# Nanobody variants against a YueH-like protein

The target was a YueH-like protein from Bacillaceae.

Target sequence: MKIRKTTILNKQEDLYIYENKKDDYFVVAVPVLEWSTYFTYDDPKDELVSRWSESLNEKVGGEEQAIELALKIFGWTREM

Starting nanobody (VHH), numbered sequentially rather than by an antibody scheme: QLQLVESGGGLVQAGGSMRLSCAASGFNDDIAVGWHRQAPGKQRELVAKILFIYTYYDDSVKGRFTISRDNTKNTVYLQMNSLKVEDTAVYYCAADDILREVEEDYWGQGTQVTVSS

Predicted complex (target, then binder):
Amino acid sequence: MKIRKTTILNKQEDLYIYENKKDDYFVVAVPVLEWSTYFTYDDPKDELVSRWSESLNEKVGGEEQAIELALKIFGWTREM
Amino acid sequence: QLQLVESGGGLVQAGGSMRLSCAASGFNDDIAVGWHRQAPGKQRELVAKILFIYTYYDDSVKGRFTISRDNTKNTVYLQMNSLKVEDTAVYYCAADDILREVEEDYWGQGTQVTVSS
């Protein structure tokens, strides 16, 4: 499991990334937002970013911030 | 270090069109690119931004300006149509690598756009 740090609503917050290499899936959690997601390598980037930005929108102060956080999640899961 | 070079500015009559270019050593999906402008005596303001496939526009330019990216040329464009005298400003390209821990924007030196009536 890896921990990434990002700014959410002007505070540095923790983002937790779990990869199950045996079954090829991810779980990502952002505890301060009470938010988590499950996805696999088969999920297309644009579909994940769209879904996550919609669910994050009201939690992070707007659509732009939600899209940016969604892209960070995707990018960091591909660096593992 | 990312270096940005703006071009395409100049003088245009109201109602005209102009395209600005922002060239960099390398853009990718994780680099947000914005066009900002600063008129004399005013604060610098965001005009348009592109991140991945998403675009954002200030209300004052919606329907008139279009931001786009050409990854094969490492260039971001601002197409400005139906120009007004109030669009007169120095236009700056700015970039932010969203995966970096350091919150530092990279800025170009600016290009002048002058709209005459």

All structures and effects on binding described here were predicted by computer, and none was measured.

## Around target Glu64 and Glu68

Trial 1 mutated aspartate 96 to tyrosine in the binder's CDR3, and predicted binding stayed about the same. Asp96 had made no consistent contact with the target, whereas Tyr96 formed a hydrogen bond to target Glu68. Binder Leu51 and Tyr54 picked up contacts too, while binder Leu99 lost its contact with target Gly75. These shifts brought no net advantage, so the starting sequence remained the working design.

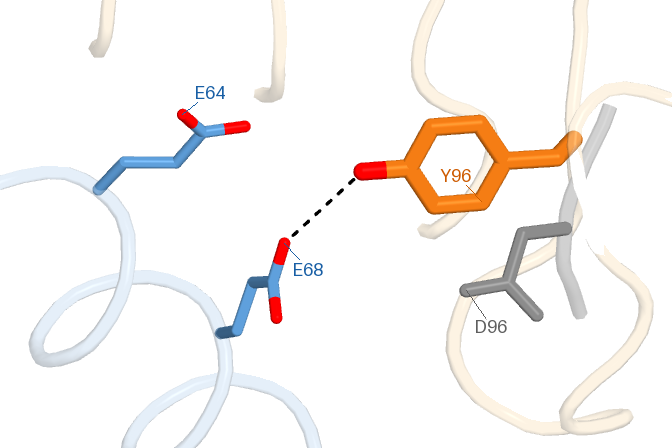
Aspartate 96 to tyrosine, with the old side chain in gray, the new one in orange, and target Glu64 and Glu68 in blue. Throughout, dashed lines are the polar contacts of just the one model drawn; the text counts only contacts that most of the models share.

In trial 2, changing tyrosine 56 to arginine in CDR2 made little predicted difference. The tyrosine had rested against target Glu64, and the arginine formed a salt bridge with it. Surface charge pairs often gain little because both partners must shed water, which may have applied here. The mutation was not kept.

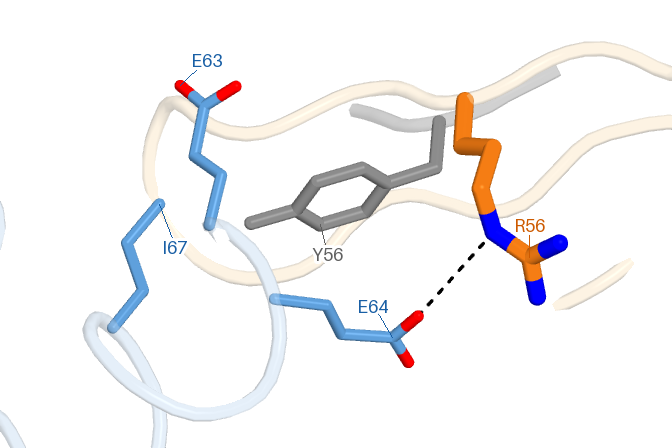
Tyrosine 56 to arginine, beside target Glu63, Glu64 and Ile67.

Trial 3 changed lysine 49 to tyrosine in CDR2 and gave a large predicted loss. Lys49 had formed a salt bridge with target Glu64, which a neutral ring cannot do. The variant could not be placed reliably on the target, so the missing charge was a likely cause rather than a demonstrated one. Lys49 stayed.

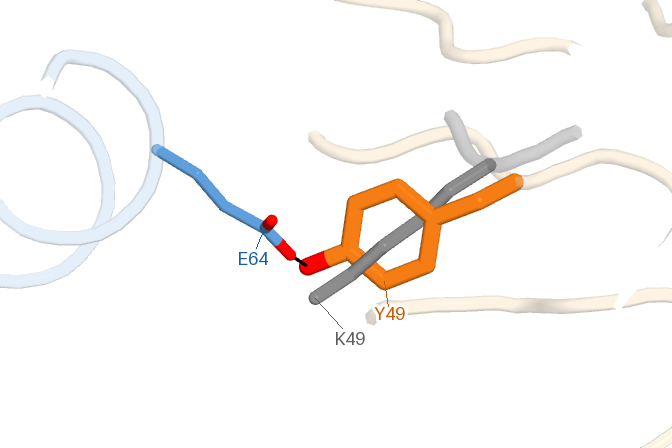
Lysine 49 to tyrosine, shown with target Glu64.

## The target helix around Leu71

Trial 4 combined leucine 51 to lysine in CDR2 with glutamate 103 to asparagine in CDR3, and the pair was predicted to weaken binding. Leu51 had lain against target Glu68 and Leu71, while Glu103 had only grazed target Thr7. Putting a charge into a partly hydrophobic contact seemed the likelier problem, but the variant's position was uncertain and neither mutation was tried alone. Both were dropped.

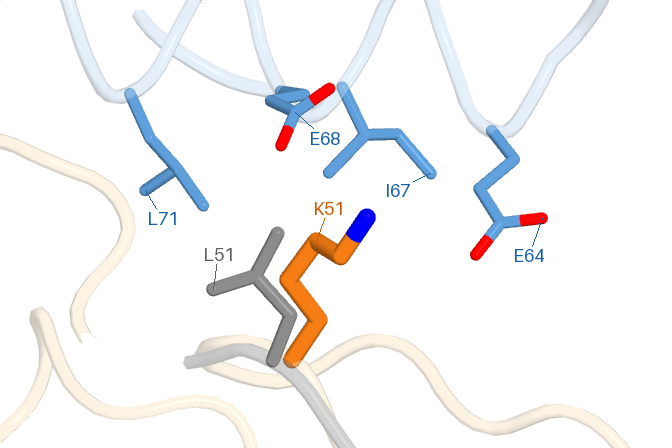
Leucine 51 to lysine, among target Glu64, Ile67, Glu68 and Leu71.

Tyrosine 56 to arginine returned in trial 5, alongside isoleucine 98 to histidine in CDR3. The result was a large predicted loss, with no dependable model of the complex. Since Arg56 alone had been neutral, suspicion fell on His98. Ile98 had made a hydrophobic contact with target Leu71, which a flat, polar imidazole would probably reproduce poorly. The working design was unchanged.

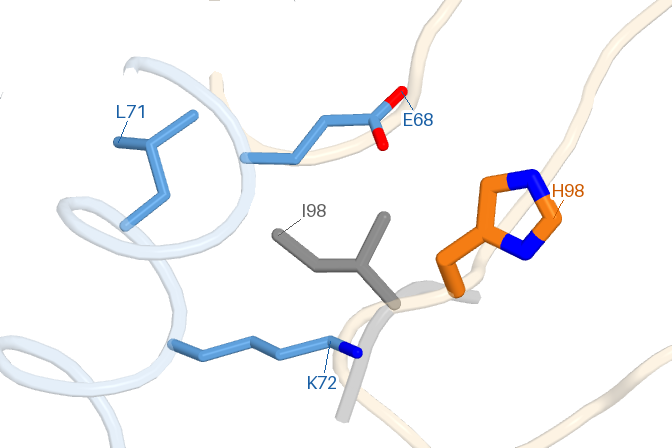
Isoleucine 98 to histidine, near target Glu68, Leu71 and Lys72.

Trial 6, leucine 99 to threonine in CDR3, was predicted to weaken binding greatly. Leu99 had nestled against target Lys72 and Gly75. A glycine in a helix leaves room for a partner's side chain, and threonine may have been too short and polar to fill it, although the variant's contacts could not be established. The leucine was retained.

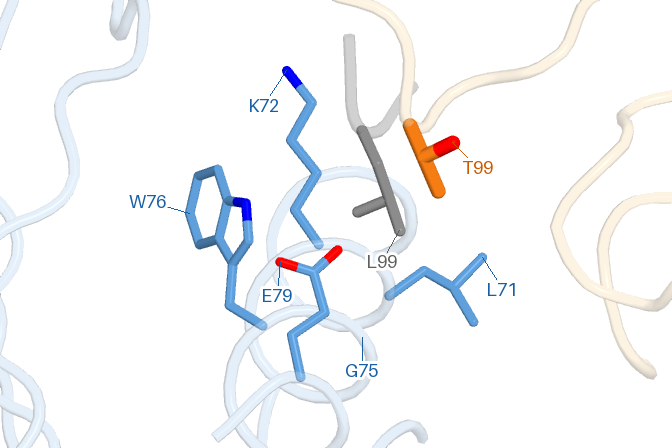
Leucine 99 to threonine, with target Leu71, Lys72, Gly75, Trp76 and Glu79.

Changing tyrosine 56 to asparagine in CDR2, in trial 7, left predicted binding essentially level. The tyrosine's contact with target Glu64 disappeared, and Asn56 found no lasting partner. This suggested that the aromatic ring had contributed little overall. With nothing gained, Tyr56 stayed in the working design.

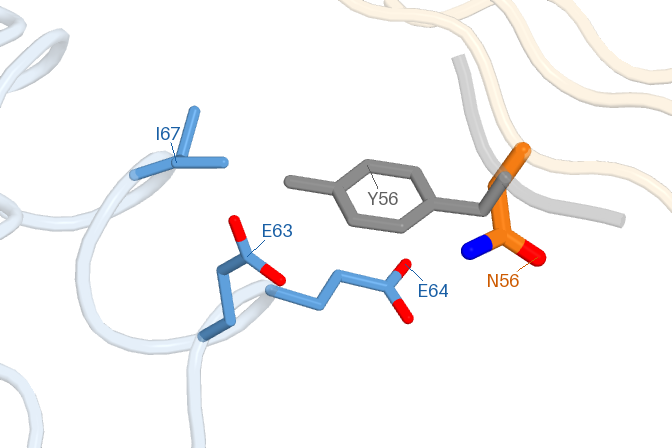
Tyrosine 56 to asparagine, beside target Glu63, Glu64 and Ile67.

Trial 8 paired aspartate 29 to lysine in CDR1 with lysine 49 to histidine in CDR2, for a large predicted loss. Asp29 had formed a salt bridge with target Lys45, as Lys49 had with target Glu64. One mutation reversed a charge and the other mostly removed one, since histidine is largely uncharged at neutral pH. No reliable binding arrangement emerged and either could have been responsible, so both were discarded.

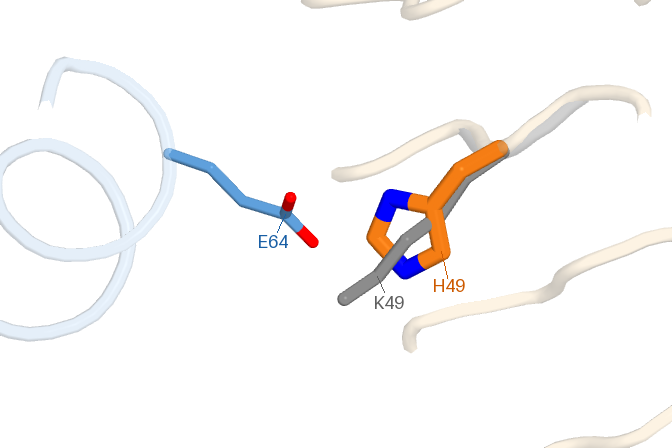
Lysine 49 to histidine near target Glu64, with the variant laid onto the earlier design's pose.

In trial 9, mutating isoleucine 98 to tryptophan in CDR3 brought a large predicted loss, and the variant could not be positioned with confidence. Tryptophan is largely hydrophobic, so that property alone was apparently not enough beside target Leu71. Together with the histidine variant, this suggested a site suited to a compact aliphatic side chain rather than a rigid ring. Ile98 was kept.

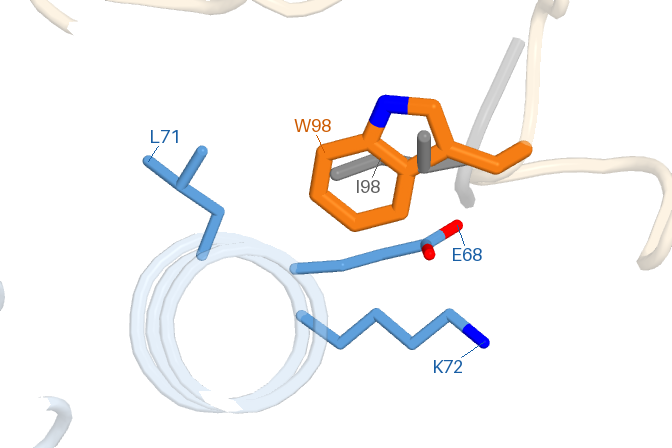
Isoleucine 98 to tryptophan, overlaid on the earlier design's pose with target Glu68, Leu71 and Lys72.

## Binder position 52 and target Lys45

Trial 10 changed phenylalanine 52 to glutamine in CDR2, with no appreciable predicted effect. The ring had leaned on target Lys45, Asp46 and Leu71, whereas Gln52 made a hydrogen bond to Lys45. Elsewhere, binder Tyr54 reached target Leu71, binder Leu46 met target Glu64, and binder Glu101 met target Arg4. The new contacts may have roughly offset the lost packing, and the mutation was not adopted.

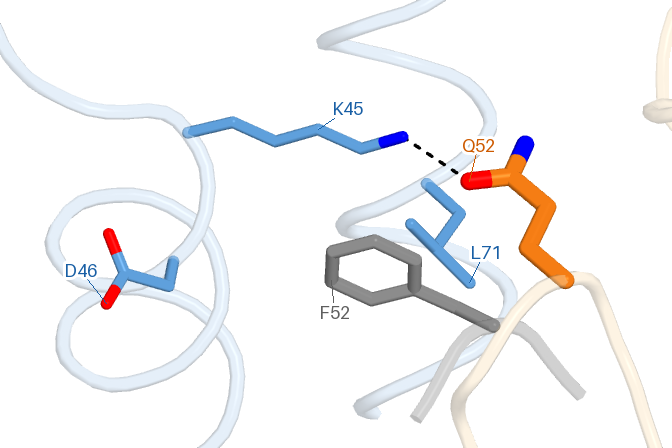
Phenylalanine 52 to glutamine, with target Lys45, Asp46 and Leu71.

Trial 11 changed phenylalanine 52 to aspartate and was predicted to strengthen binding. Asp52 formed a salt bridge with target Lys45 and kept the ring's contact with Leu71, though not with Asp46. Binder Tyr54 again reached target Leu71, and binder Glu101 now formed a salt bridge with target Arg4. A short acid apparently served both the charged and the hydrophobic neighbor of position 52. This variant became the working design.

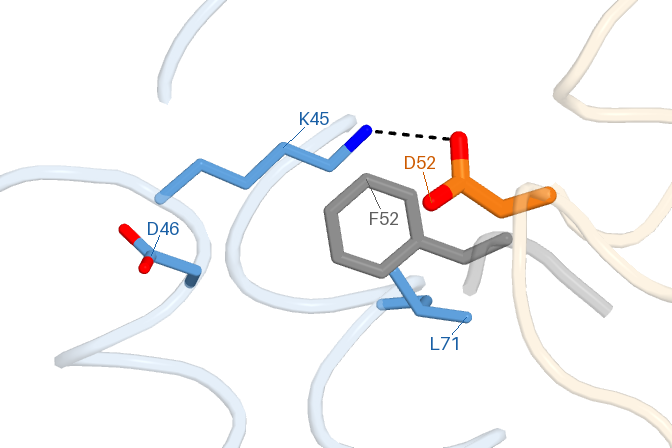
Phenylalanine 52 to aspartate, with target Lys45, Asp46 and Leu71.

From there, trial 12 mutated aspartate 52 to glutamate, at a predicted loss. Glu52 preserved the salt bridge with target Lys45 but no longer touched Leu71. Binder Leu51 also came away from target Glu68, and a new salt bridge between binder Glu103 and target Lys72 did not compensate. With the charge unchanged, the extra methylene probably spoiled the fit. Asp52 was carried forward.

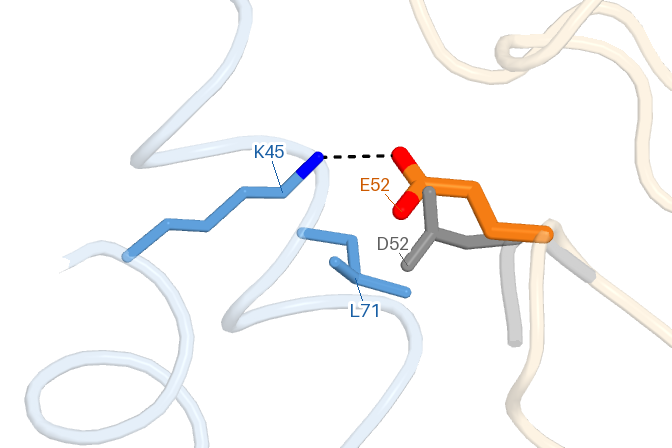
Aspartate 52 to glutamate, near target Lys45 and Leu71.

## The target helix from Glu63 to Trp76

Lysine 49 to valine in CDR2, the mutation in trial 13, was predicted to weaken binding sharply. In the working design, Lys49 now formed salt bridges with both target Glu64 and Glu68. Valine has neither the reach nor the charge for this, and the variant yielded no trustworthy structure of the complex. As with tyrosine, the result pointed to a need for positive charge, and the lysine stayed.

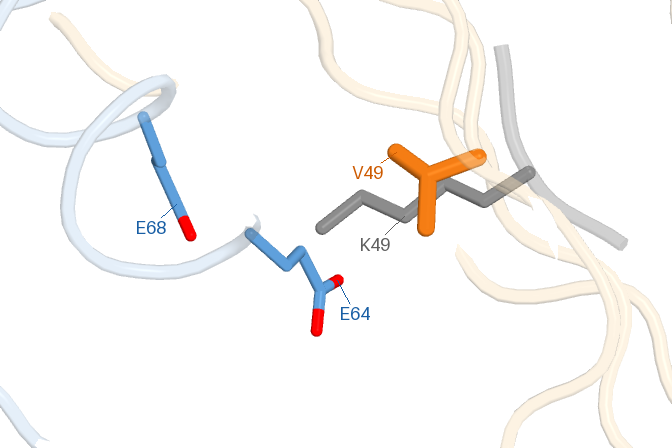
Lysine 49 to valine, shown with target Glu64 and Glu68.

Trial 14 mutated tyrosine 56 to valine in CDR2, for a predicted gain. Where the tyrosine had touched target Glu64, Val56 sat against both Glu63 and Glu64. Binder Leu51 traded target Leu71 for Ile67, binder Lys49 settled against target Glu64, and binder Glu101 reached target Trp76, while binder Ile98 left target Glu68. Because arginine and asparagine had changed little in the starting design, valine's compact, branched shape may have been what improved the seating. Val56 joined Asp52 in the working design.

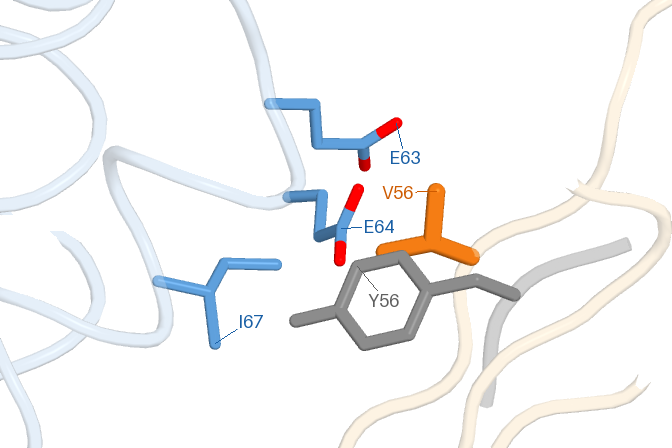
Tyrosine 56 to valine, beside target Glu63, Glu64 and Ile67.

In trial 15, leucine 51 to glutamate in CDR2 and leucine 99 to isoleucine in CDR3 together produced a large predicted loss. Leu51 had contacted target Ile67 and Glu68, so a glutamate there risked charge repulsion. Leu99 had rested on target Gly75 and Trp76, with a backbone hydrogen bond to Trp76, and isoleucine's different branching may have disturbed that fit. The variant's placement was unresolved and the two effects could not be separated. Both leucines were retained.

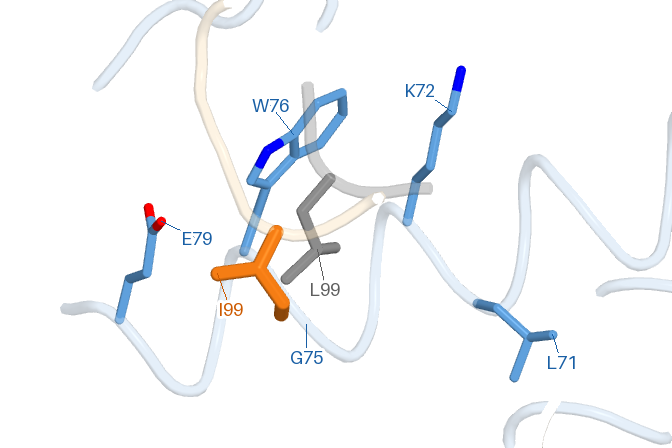
Leucine 99 to isoleucine, with target Leu71, Lys72, Gly75, Trp76 and Glu79.

## CDR3 and the target's N-terminal strand

Trial 16 combined lysine 49 to histidine in CDR2 with glutamate 101 to aspartate in CDR3. Binding was predicted to weaken greatly, and no credible arrangement of the complex was obtained. Histidine probably gave up the salt bridges with target Glu64 and Glu68. Glu101 had lain against target Arg4, Lys5 and Trp76, with a salt bridge to Arg4 that a shorter acid might miss. Other replacements of Lys49 had been very costly alone, so the share due to Asp101 remained unknown. Neither was kept.

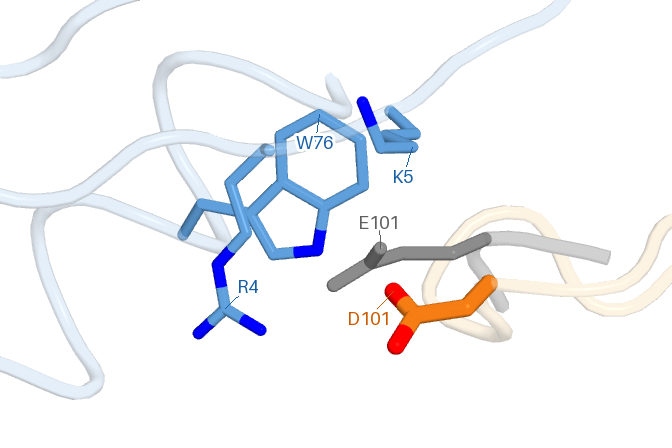
Glutamate 101 to aspartate, near target Arg4, Lys5 and Trp76.

Trial 17 combined arginine 100 to serine with glutamate 103 to arginine, both in CDR3, and gave a predicted gain. Arg100 had only brushed target Lys72, whereas Ser100 made a backbone hydrogen bond to it, and binder Ile98 gained one as well. Glu103 had rested against target Thr7, which Arg103 scarcely reached. Removing a bulky positive side chain beside target Lys72 may have let the loop settle closer, but neither mutation was tried alone. Both entered the working design.

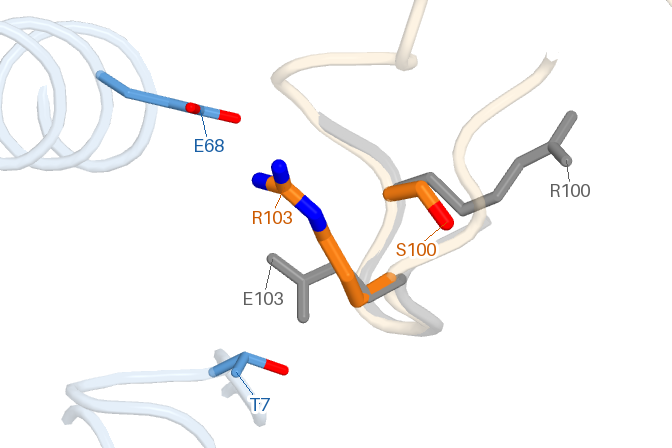
Glutamate 103 to arginine and arginine 100 to serine, with target Thr7 and Glu68.

## The whole interface

The best design of the series carried phenylalanine 52 to aspartate, tyrosine 56 to valine, arginine 100 to serine and glutamate 103 to arginine. Together they gave a large predicted gain over the start, and the interface was modelled with confidence.

Final nanobody: QLQLVESGGGLVQAGGSMRLSCAASGFNDDIAVGWHRQAPGKQRELVAKILDIYTVYDDSVKGRFTISRDNTKNTVYLQMNSLKVEDTAVYYCAADDILSEVREDYWGQGTQVTVSS

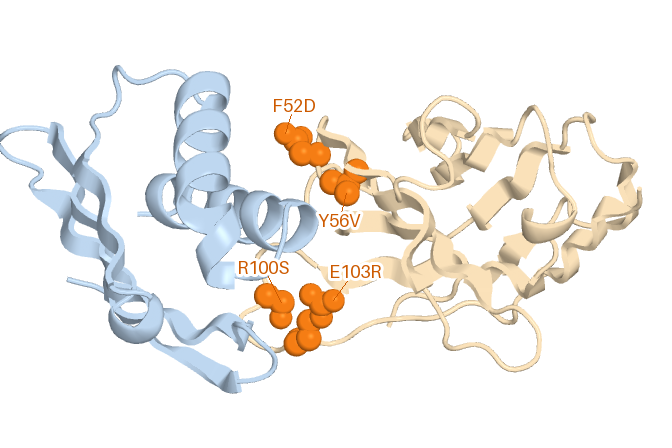
The final complex, with the target in pale blue, the binder in pale orange, and side chains that differ from the start as orange spheres.

The predictions favored a binder that paired the target's charges around a hydrophobic center. Binder Lys49 bridged target Glu64 and Glu68, and every variant lacking it suffered a large predicted loss. Position 52 did best with a short acid that met target Lys45 while staying against Leu71. Binder Glu101 linked CDR3 to the target strand through a salt bridge with Arg4 and a hydrogen bond to the Lys5 backbone, although its contribution was never isolated.

Along the target helix, the predictions favored aliphatic side chains on the binder: Ile98 against Leu71 and Lys72, Leu99 over Gly75 and Trp76, and, on the evidence of paired mutations only, Leu51 against Ile67 and Glu68. Binder Tyr54 covered target Val49, Ile67 and Leu71 but was never varied. Position 56 was tolerant and did best as valine, while Ser100 and Arg103 were favored as a pair. Binder Asp96 remained near the like charge of target Glu68, yet tyrosine there had brought no predicted benefit.

The changes to avoid, on these predictions, were removing the positive charge at binder position 49, lengthening the acid at 52, placing a ring at 98, using a small polar residue at 99 and, less certainly, introducing a charge at 51.